Nanobody mutations against a clostridial DUF4176 protein

The target is a DUF4176 domain-containing protein from Clostridia.

Target sequence: MSQKNYLPIGSVVLLKEGKKRLMIYGRRQLVKDGEKEYDYSACLYPEGMLNSKDVVLFNHDQIQMIYFIGFQDIEELHFRSLLKNSDE

Starting nanobody (VHH), numbered sequentially rather than by an antibody scheme: QVQLVETGGGLVQPGGSLRLSCTASGFTVSDSAMNWVRQAPGKGLEWLSGIIGSLGSTYYADSVKGRFTISRDNAKNTLYLQMNSLQPDDTAVYFCAKGPRGILIVGPGIDELDYWGQGTQVTVSS

Backbone model:
Amino acid sequence: MSQKNYLPIGSVVLLKEGKKRLMIYGRRQLVKDGEKEYDYSACLYPEGMLNSKDVVLFNHDQIQMIYFIGFQDIEELHFRSLLKNSDE
Amino acid sequence: QVQLVETGGGLVQPGGSLRLSCTASGFTVSDSAMNWVRQAPGKGLEWLSGIIGSLGSTYYADSVKGRFTISRDNAKNTLYLQMNSLQPDDTAVYFCAKGPRGILIVGPGIDELDYWGQGTQVTVSS
């Protein structure tokens, strides 16, 4: 069961492995027909989604620095709780 | 059909340099996340580096950061790995590999790599 405190979408981060900042747009991302899960999907910052295919997948423990924490309101907090509970 | 062919391996002395090439066919390297991976004798696969995006955003494992440089030449549809300051621990078979279209998995996601080259041997020995 994952108890991770996910960053909100829109957060801008830097990974230990790279020098290019990323903006998070997805959380609990499934690949290989659901066989593998990654904590985040992100686009390159500041480019964004120049095309629909430039996506970087990574896990929370790879984040070296958080430059911006995305918008958090009651709607986001509710969805974040659903992400945590789906582990059961 | 997708093919990846690595060249440029060989024997080099400690402290030396090599440049590996990976010529791709059947797809455009700039449209894909491209990776370098190695396998040392008796060891598992180790992800080394990746590149993604039209401007070429690069990522490196800690073990090679500062010594290795990933690059590509889109006109030649070729991926490169410049390896400097080589040490005996860098002895391995080096592979280039293509991830799923447009997706770079940073770090230990090696089993998500779709297509692999045959590999090229790099031996660092005095």

All structures and binding outcomes here are computed predictions, and none is a measurement.

1. The first variant carries S54->T in the binder's CDR2 and ranks about level with the starting design, which remains the reference, the best design so far. Serine only grazes target D54, and threonine, with its extra methyl group, does the same. A hydrogen bond from the backbone of binder D111 to target K32 disappears at no evident cost.

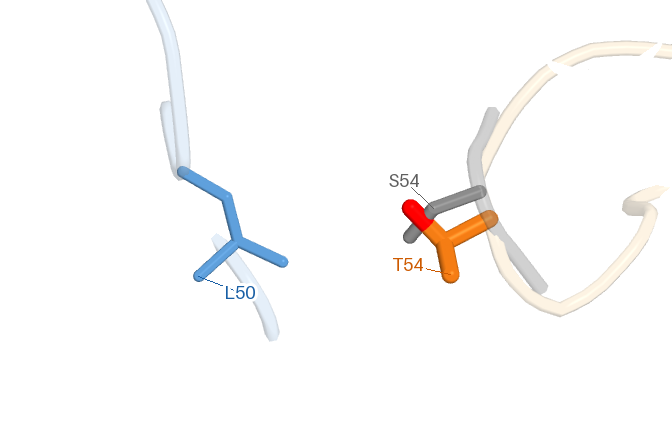
Binder S54->T near target L50, with the old side chain in gray, the new one in orange and the target in blue. Only one of the repeated predictions is pictured each time, with dashes for its possible hydrogen bonds; a bond that most other predictions lack is treated as absent in the text.

2. S30->D in CDR1 leaves predicted affinity essentially unchanged. Neither serine nor aspartate keeps a contact with the target, so the new negative charge probably has nothing to act on. The reference retains S30.

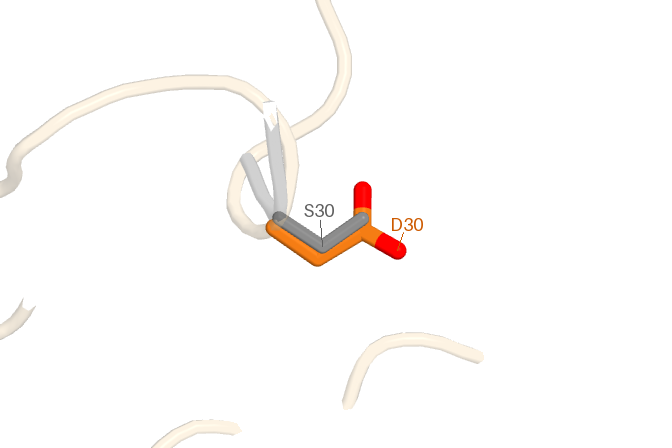
Binder S30->D, with no target residue close enough to be drawn.

3. With D31->S, also in CDR1, the predicted effect is neutral. This mutation removes a negative charge, but the position has no lasting partner on the target before or after. It is not carried forward.

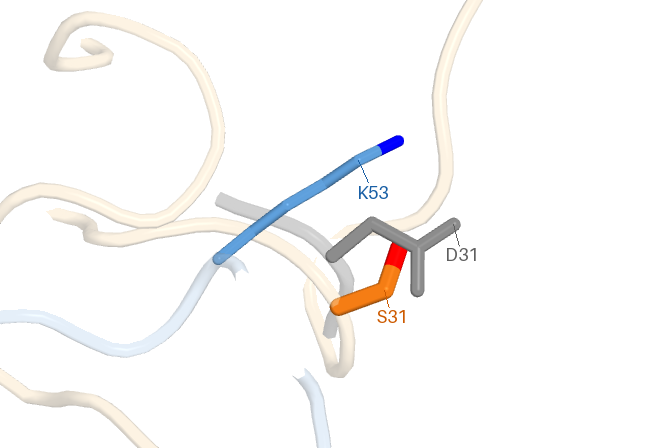
Binder D31->S, shown with target K53.

4. S57->V in CDR2 gives a better predicted binder. Both residues rest against target K20 and L44, and valine plausibly suits the leucine and the hydrocarbon stem of the lysine better than a polar hydroxyl does. Elsewhere, binder L55 gains contact with target E47, and binder E112 with target Y38. This variant becomes the reference.

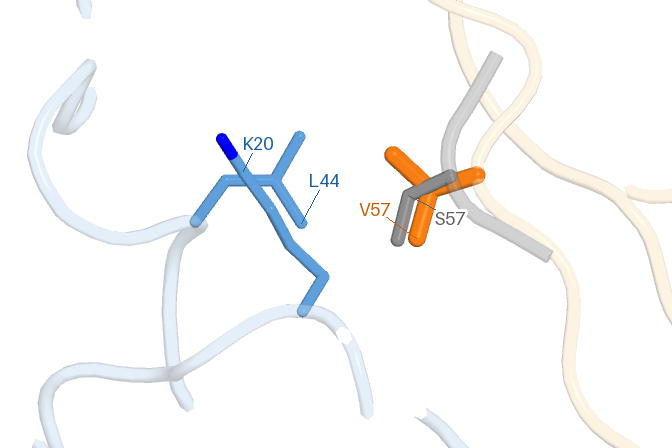
Binder S57->V beside target K20 and L44.

5. A33->G in CDR1 and V57->A in CDR2 come together, and predicted affinity increases. Position 33 has no stable target contact in either form, while A57 still lies against target K20 and L44. Binder G102 gains a main-chain hydrogen bond with target D54, and binder L55 loses its packing with target E47. Smaller side chains may let the loops settle differently, but neither mutation can be credited alone. Both enter the reference.

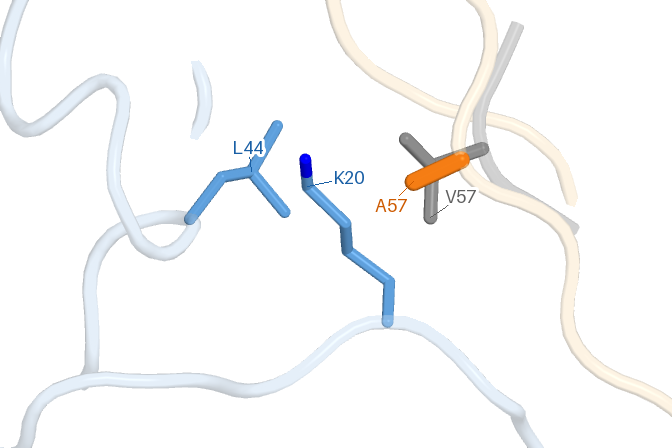
Binder V57->A beside target K20 and L44.

6. S54->T, now in the background of G33 and A57, ranks about the same as the reference. As in variant 1, either side chain only brushes target D54, which suggests that the added methyl group finds little to do. S54 stays.

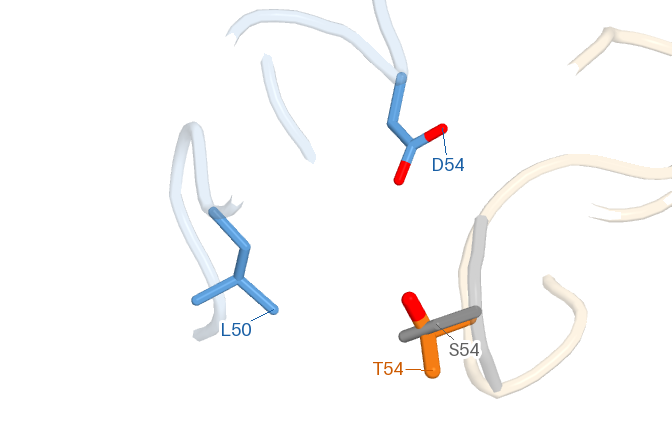
Binder S54->T, shown with target L50 and D54.

7. P108->N in CDR3 ranks higher. Proline makes no persistent contact, whereas N108 hydrogen-bonds to target K36 through its backbone and to target Q62 through its side chain. An amide can both donate and accept hydrogen bonds, making it a natural partner for glutamine. These bonds probably explain the gain, perhaps helped by release of the proline ring's constraint on the loop. N108 joins the reference.

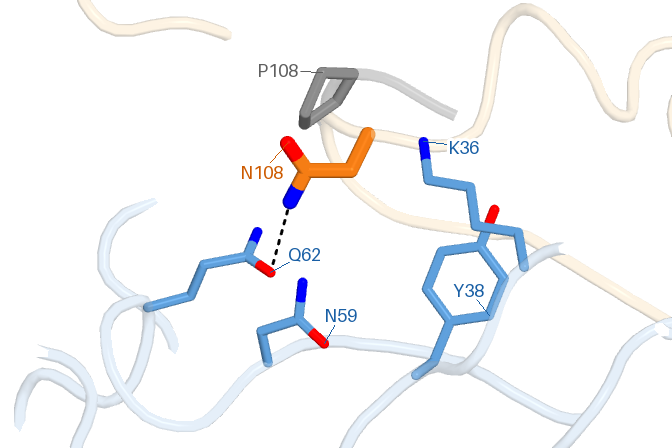
Binder P108->N among target K36, Y38, N59 and Q62.

8. G53->W in CDR2 makes a much poorer predicted binder. Glycine only skims target L44 and D54, while tryptophan lies against target K53. Binder S54 gains a hydrogen bond to target D54, and binder L55 gains contact with target L44 and L50. In CDR3, however, N108 loses its backbone bond to target K36, and D114 loses a salt bridge with target K32. Fitting the bulky ring may shift the binder at the expense of CDR3, so new contacts need not mean a better design. G53 is retained.

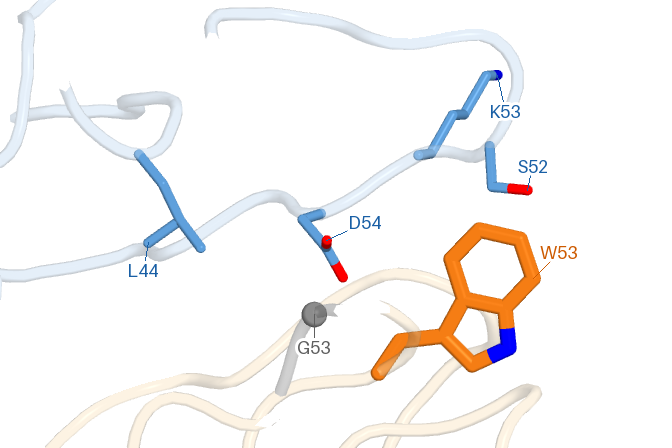
Binder G53->W with target L44, S52, K53 and D54.

9. Y59->T in CDR2 is paired with L104->D in CDR3, and predicted affinity decreases sharply. In the reference, Y59 lies against target E17 and G18, and the main chain of L104 hydrogen-bonds to that of target V55 and L57. The variant cannot be placed reliably on the target, so its contacts are unknown. Losing the aromatic ring, putting a charge beside a nonpolar strand, or both could be responsible. Neither mutation is kept.

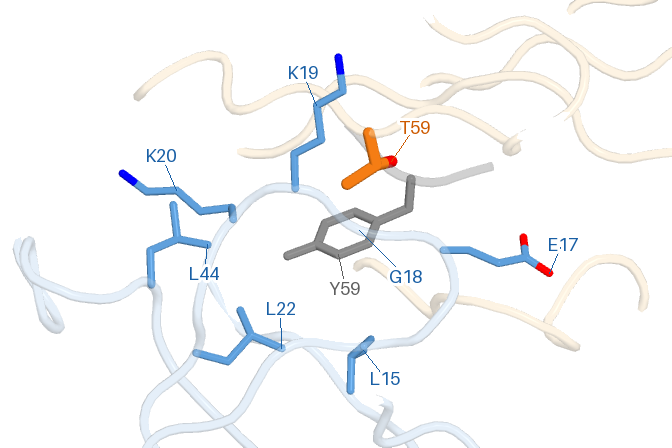
Binder Y59->T, with target residues including E17, G18, K19 and K20.

10. Y59->N alone ranks far lower than the reference. No dependable bound arrangement emerges, showing that a change at this position is enough to unsettle the prediction. Tyrosine offers a broad, flat face to the target loop at E17 and G18, where glycine leaves the backbone accessible, and a short polar amide probably cannot cover that surface. Y59 stays.

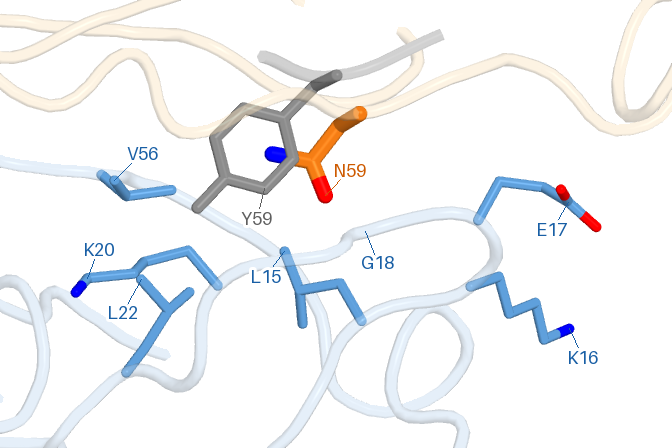
Binder Y59->N, with target residues including L15, K16, E17 and G18.

11. L55->Y in CDR2 is a comparable predicted binder. Leucine hardly reaches target E47, whereas the longer tyrosine settles against it, and binder D111 gains a salt bridge with target K36. Contacts with charged loop residues may be worth little when water competes for them. The reference keeps L55.

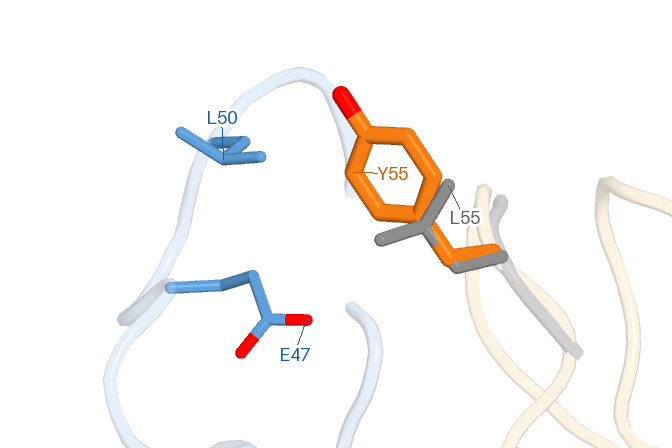
Binder L55->Y near target E47 and L50.

12. For E112->D in CDR3, predicted affinity holds about steady. Glutamate rests against target V31 and Y38. Aspartate, shorter by a methylene group, keeps the V31 contact and meets Y38 through a hydrogen bond instead. With the charge conserved, this looks like an even exchange, and E112 remains.

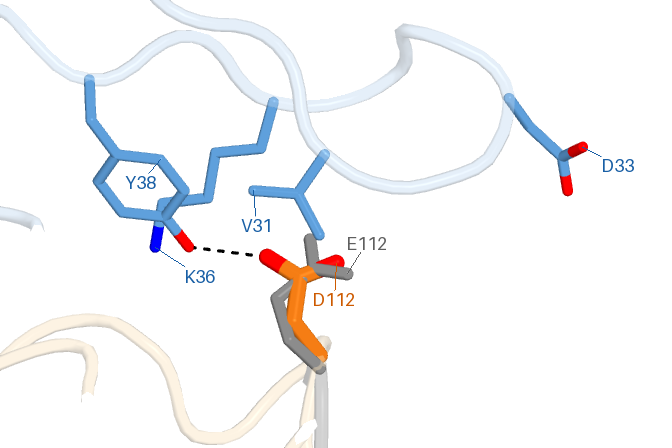
Binder E112->D with target V31, D33, K36 and Y38.

13. V29->L in CDR1 has no appreciable predicted effect. Neither hydrophobic side chain engages the target in a sustained way, in line with the results at binder positions 30 and 31. The reference is unchanged.

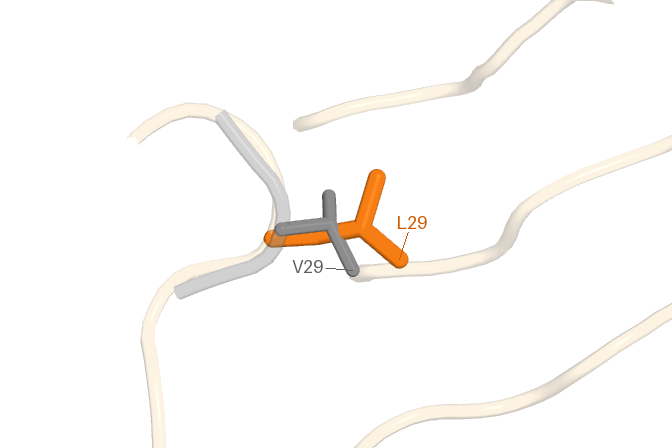
Binder V29->L, with no target residue near enough to appear.

14. L104->H in CDR3 has a strongly negative predicted effect. The backbone of L104 pairs with target V55 and L57, but the histidine variant has no trustworthy placement. Histidine has the same main-chain groups, so those bonds alone do not explain the result. Leucine may favor the extended conformation needed for pairing, or suit the nonpolar target strand better than a polar residue does, which would also fit the aspartate in variant 9. L104 is retained.

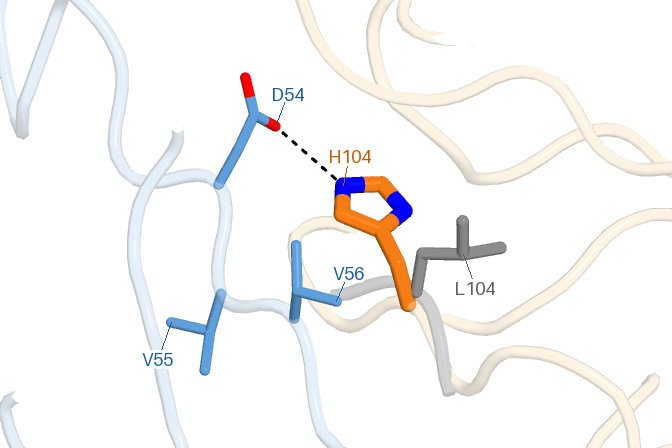
Binder L104->H alongside target D54, V55 and V56.

15. G53->A in CDR2 ranks on a par with the reference. Where glycine lightly touches target L44 and D54, alanine sits against target K53. Binder I52 and L55 gain contact with target L44, and the backbone of binder S54 bonds to target D54. The CDR3 contacts lost with tryptophan survive, suggesting room for a methyl group but not a large ring. The added contacts bring no clear advantage, and G53 stays.

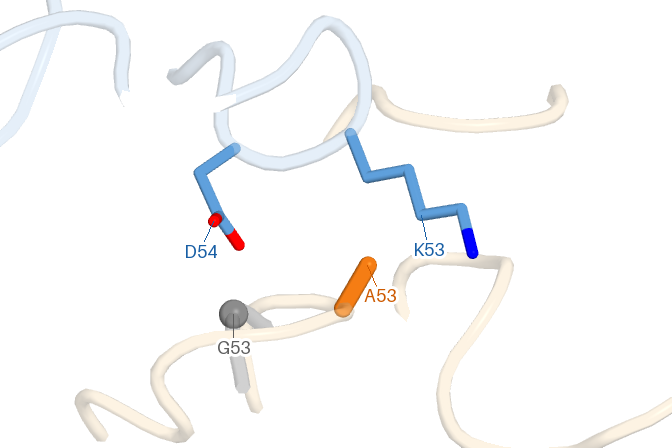
Binder G53->A near target K53 and D54, with the old binder laid onto the new pose.

16. G102->V and I105->Y, both in CDR3, yield a far poorer predicted binder. V102 keeps the main-chain bond to target V55 and adds contact with target K53 and D54, while Y105 meets target Y38 and L57 as isoleucine does. Binder N108, though, loses its hydrogen bond to target Q62, and binder D114 its salt bridge with target K32. Extra bulk may displace the rest of the loop, but the share of each mutation is unknown. Both are dropped.

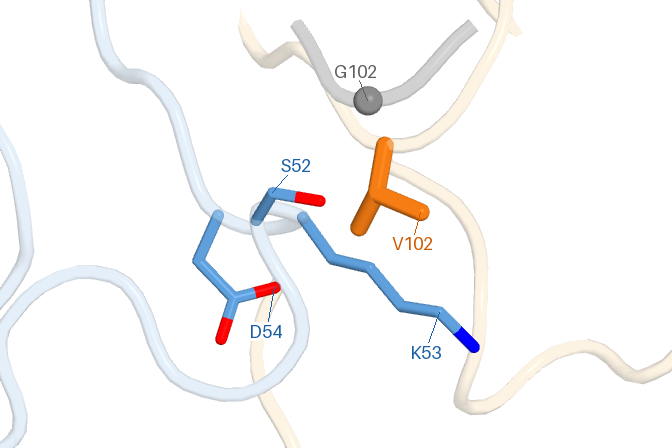
Binder G102->V beside target S52, K53 and D54.

17. After T58->A in CDR2, predicted affinity is about the same. Either residue makes only glancing contact with target E17, G18 and K19. Binder Y59 gains a hydrogen bond to the backbone of target K20 while binder N108 loses its bond to target Q62, and these changes may offset each other. T58 remains in the reference.

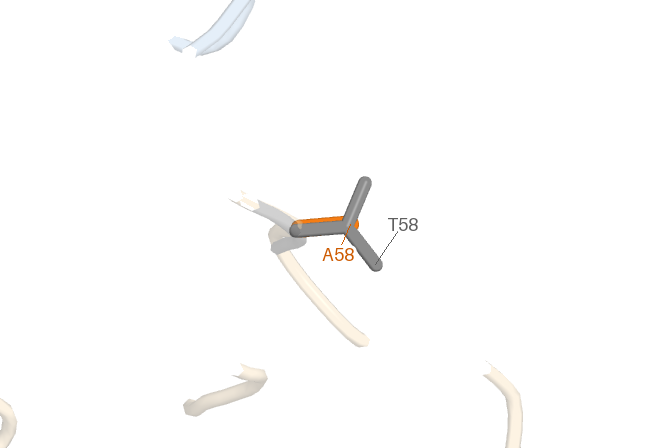
Binder T58->A, with no target residue within drawing range.

18. The variant combining Y59->A in CDR2 with G109->E in CDR3 ranks much lower. In the reference, Y59 covers target E17 and G18 and G109 just brushes target Y38; the new complex is too uncertain for contacts to be read. Loss of the tyrosine ring could suffice, judging from variant 10, although harm from the larger, charged residue at 109 cannot be excluded. Neither mutation is adopted.

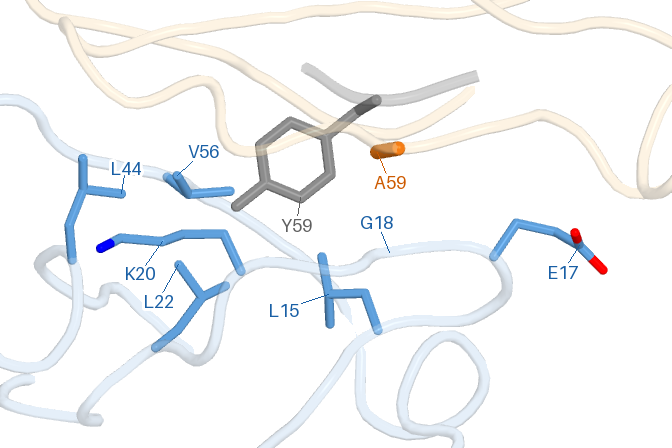
Binder Y59->A, with target residues including L15, E17, G18 and K20.

19. With I105->P in CDR3, predicted affinity decreases greatly. Proline still touches target Y38 and L57, and binder Y59 gains a hydrogen bond to the backbone of target K20, but binder D114 loses its salt bridge with target K32. Position 105 lies between binder L104 and V106, which both pair with the target strand. Proline restricts the backbone and lacks an amide hydrogen, so it may strain this segment even while keeping the same neighbors. I105 stays.

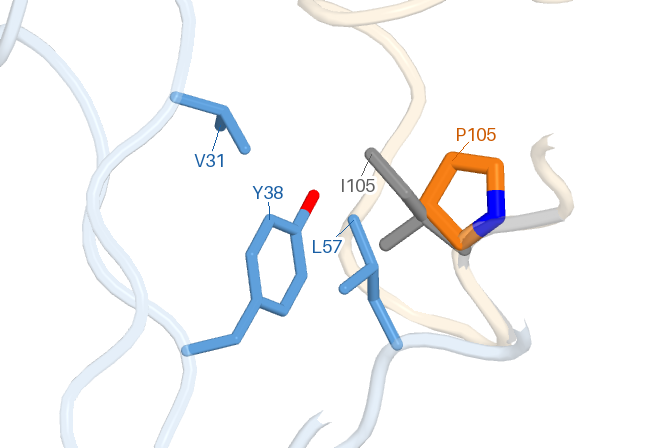
Binder I105->P with target V31, Y38 and L57.

The best design overall is variant 7, which differs from the start by A33->G, S57->A and P108->N. It ranks far higher than the starting nanobody, and its interface is predicted with confidence.

Final sequence: QVQLVETGGGLVQPGGSLRLSCTASGFTVSDSGMNWVRQAPGKGLEWLSGIIGSLGATYYADSVKGRFTISRDNAKNTLYLQMNSLQPDDTAVYFCAKGPRGILIVGNGIDELDYWGQGTQVTVSS

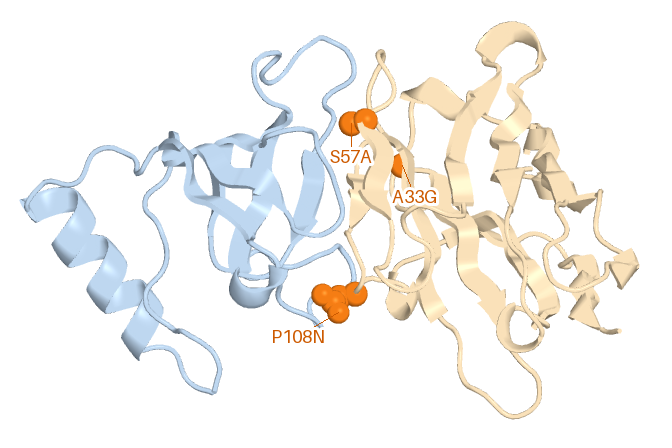
The whole final complex, with the target in pale blue, the binder in pale orange and the side chains that differ from the start as orange spheres.

The predictions favor a binder whose CDR3 runs along the target strand from V55 to L57. Binder G102, L104 and V106 supply the main-chain hydrogen bonds, while the aliphatic side chains of I103, I105 and V106 cover target L57, Y38, L15 and E17. Leucine is preferred at 104 among the residues tried. Further along the loop, asparagine at 108 is favored over proline and reaches target K36 and Q62. Either acidic residue serves at 112, next to target V31 and Y38, and binder D114 offers a negative charge to target K32.

In CDR2, the predictions favor the aromatic Y59 against target E17 and G18, and a small nonpolar residue at 57 against target K20 and L44, with alanine tested only alongside G33. Binder position 53 does best as glycine or alanine, next to I52, which rests on target D54. The framework also holds the target's K16 and E17 through W47, Y60 and K65, although these positions are untested by mutation.

The changes to avoid, on these predictions, are a small residue in place of Y59, a polar one at 104, proline at 105, a bulky ring at 53, and the joint enlargement of 102 and 105. The mutations tried at 29 to 31, 54, 55 and 58 make little difference. Extra contacts alone do not reliably raise predicted affinity, and the favored designs preserve both the CDR3 strand pairing and the polar contacts beyond it.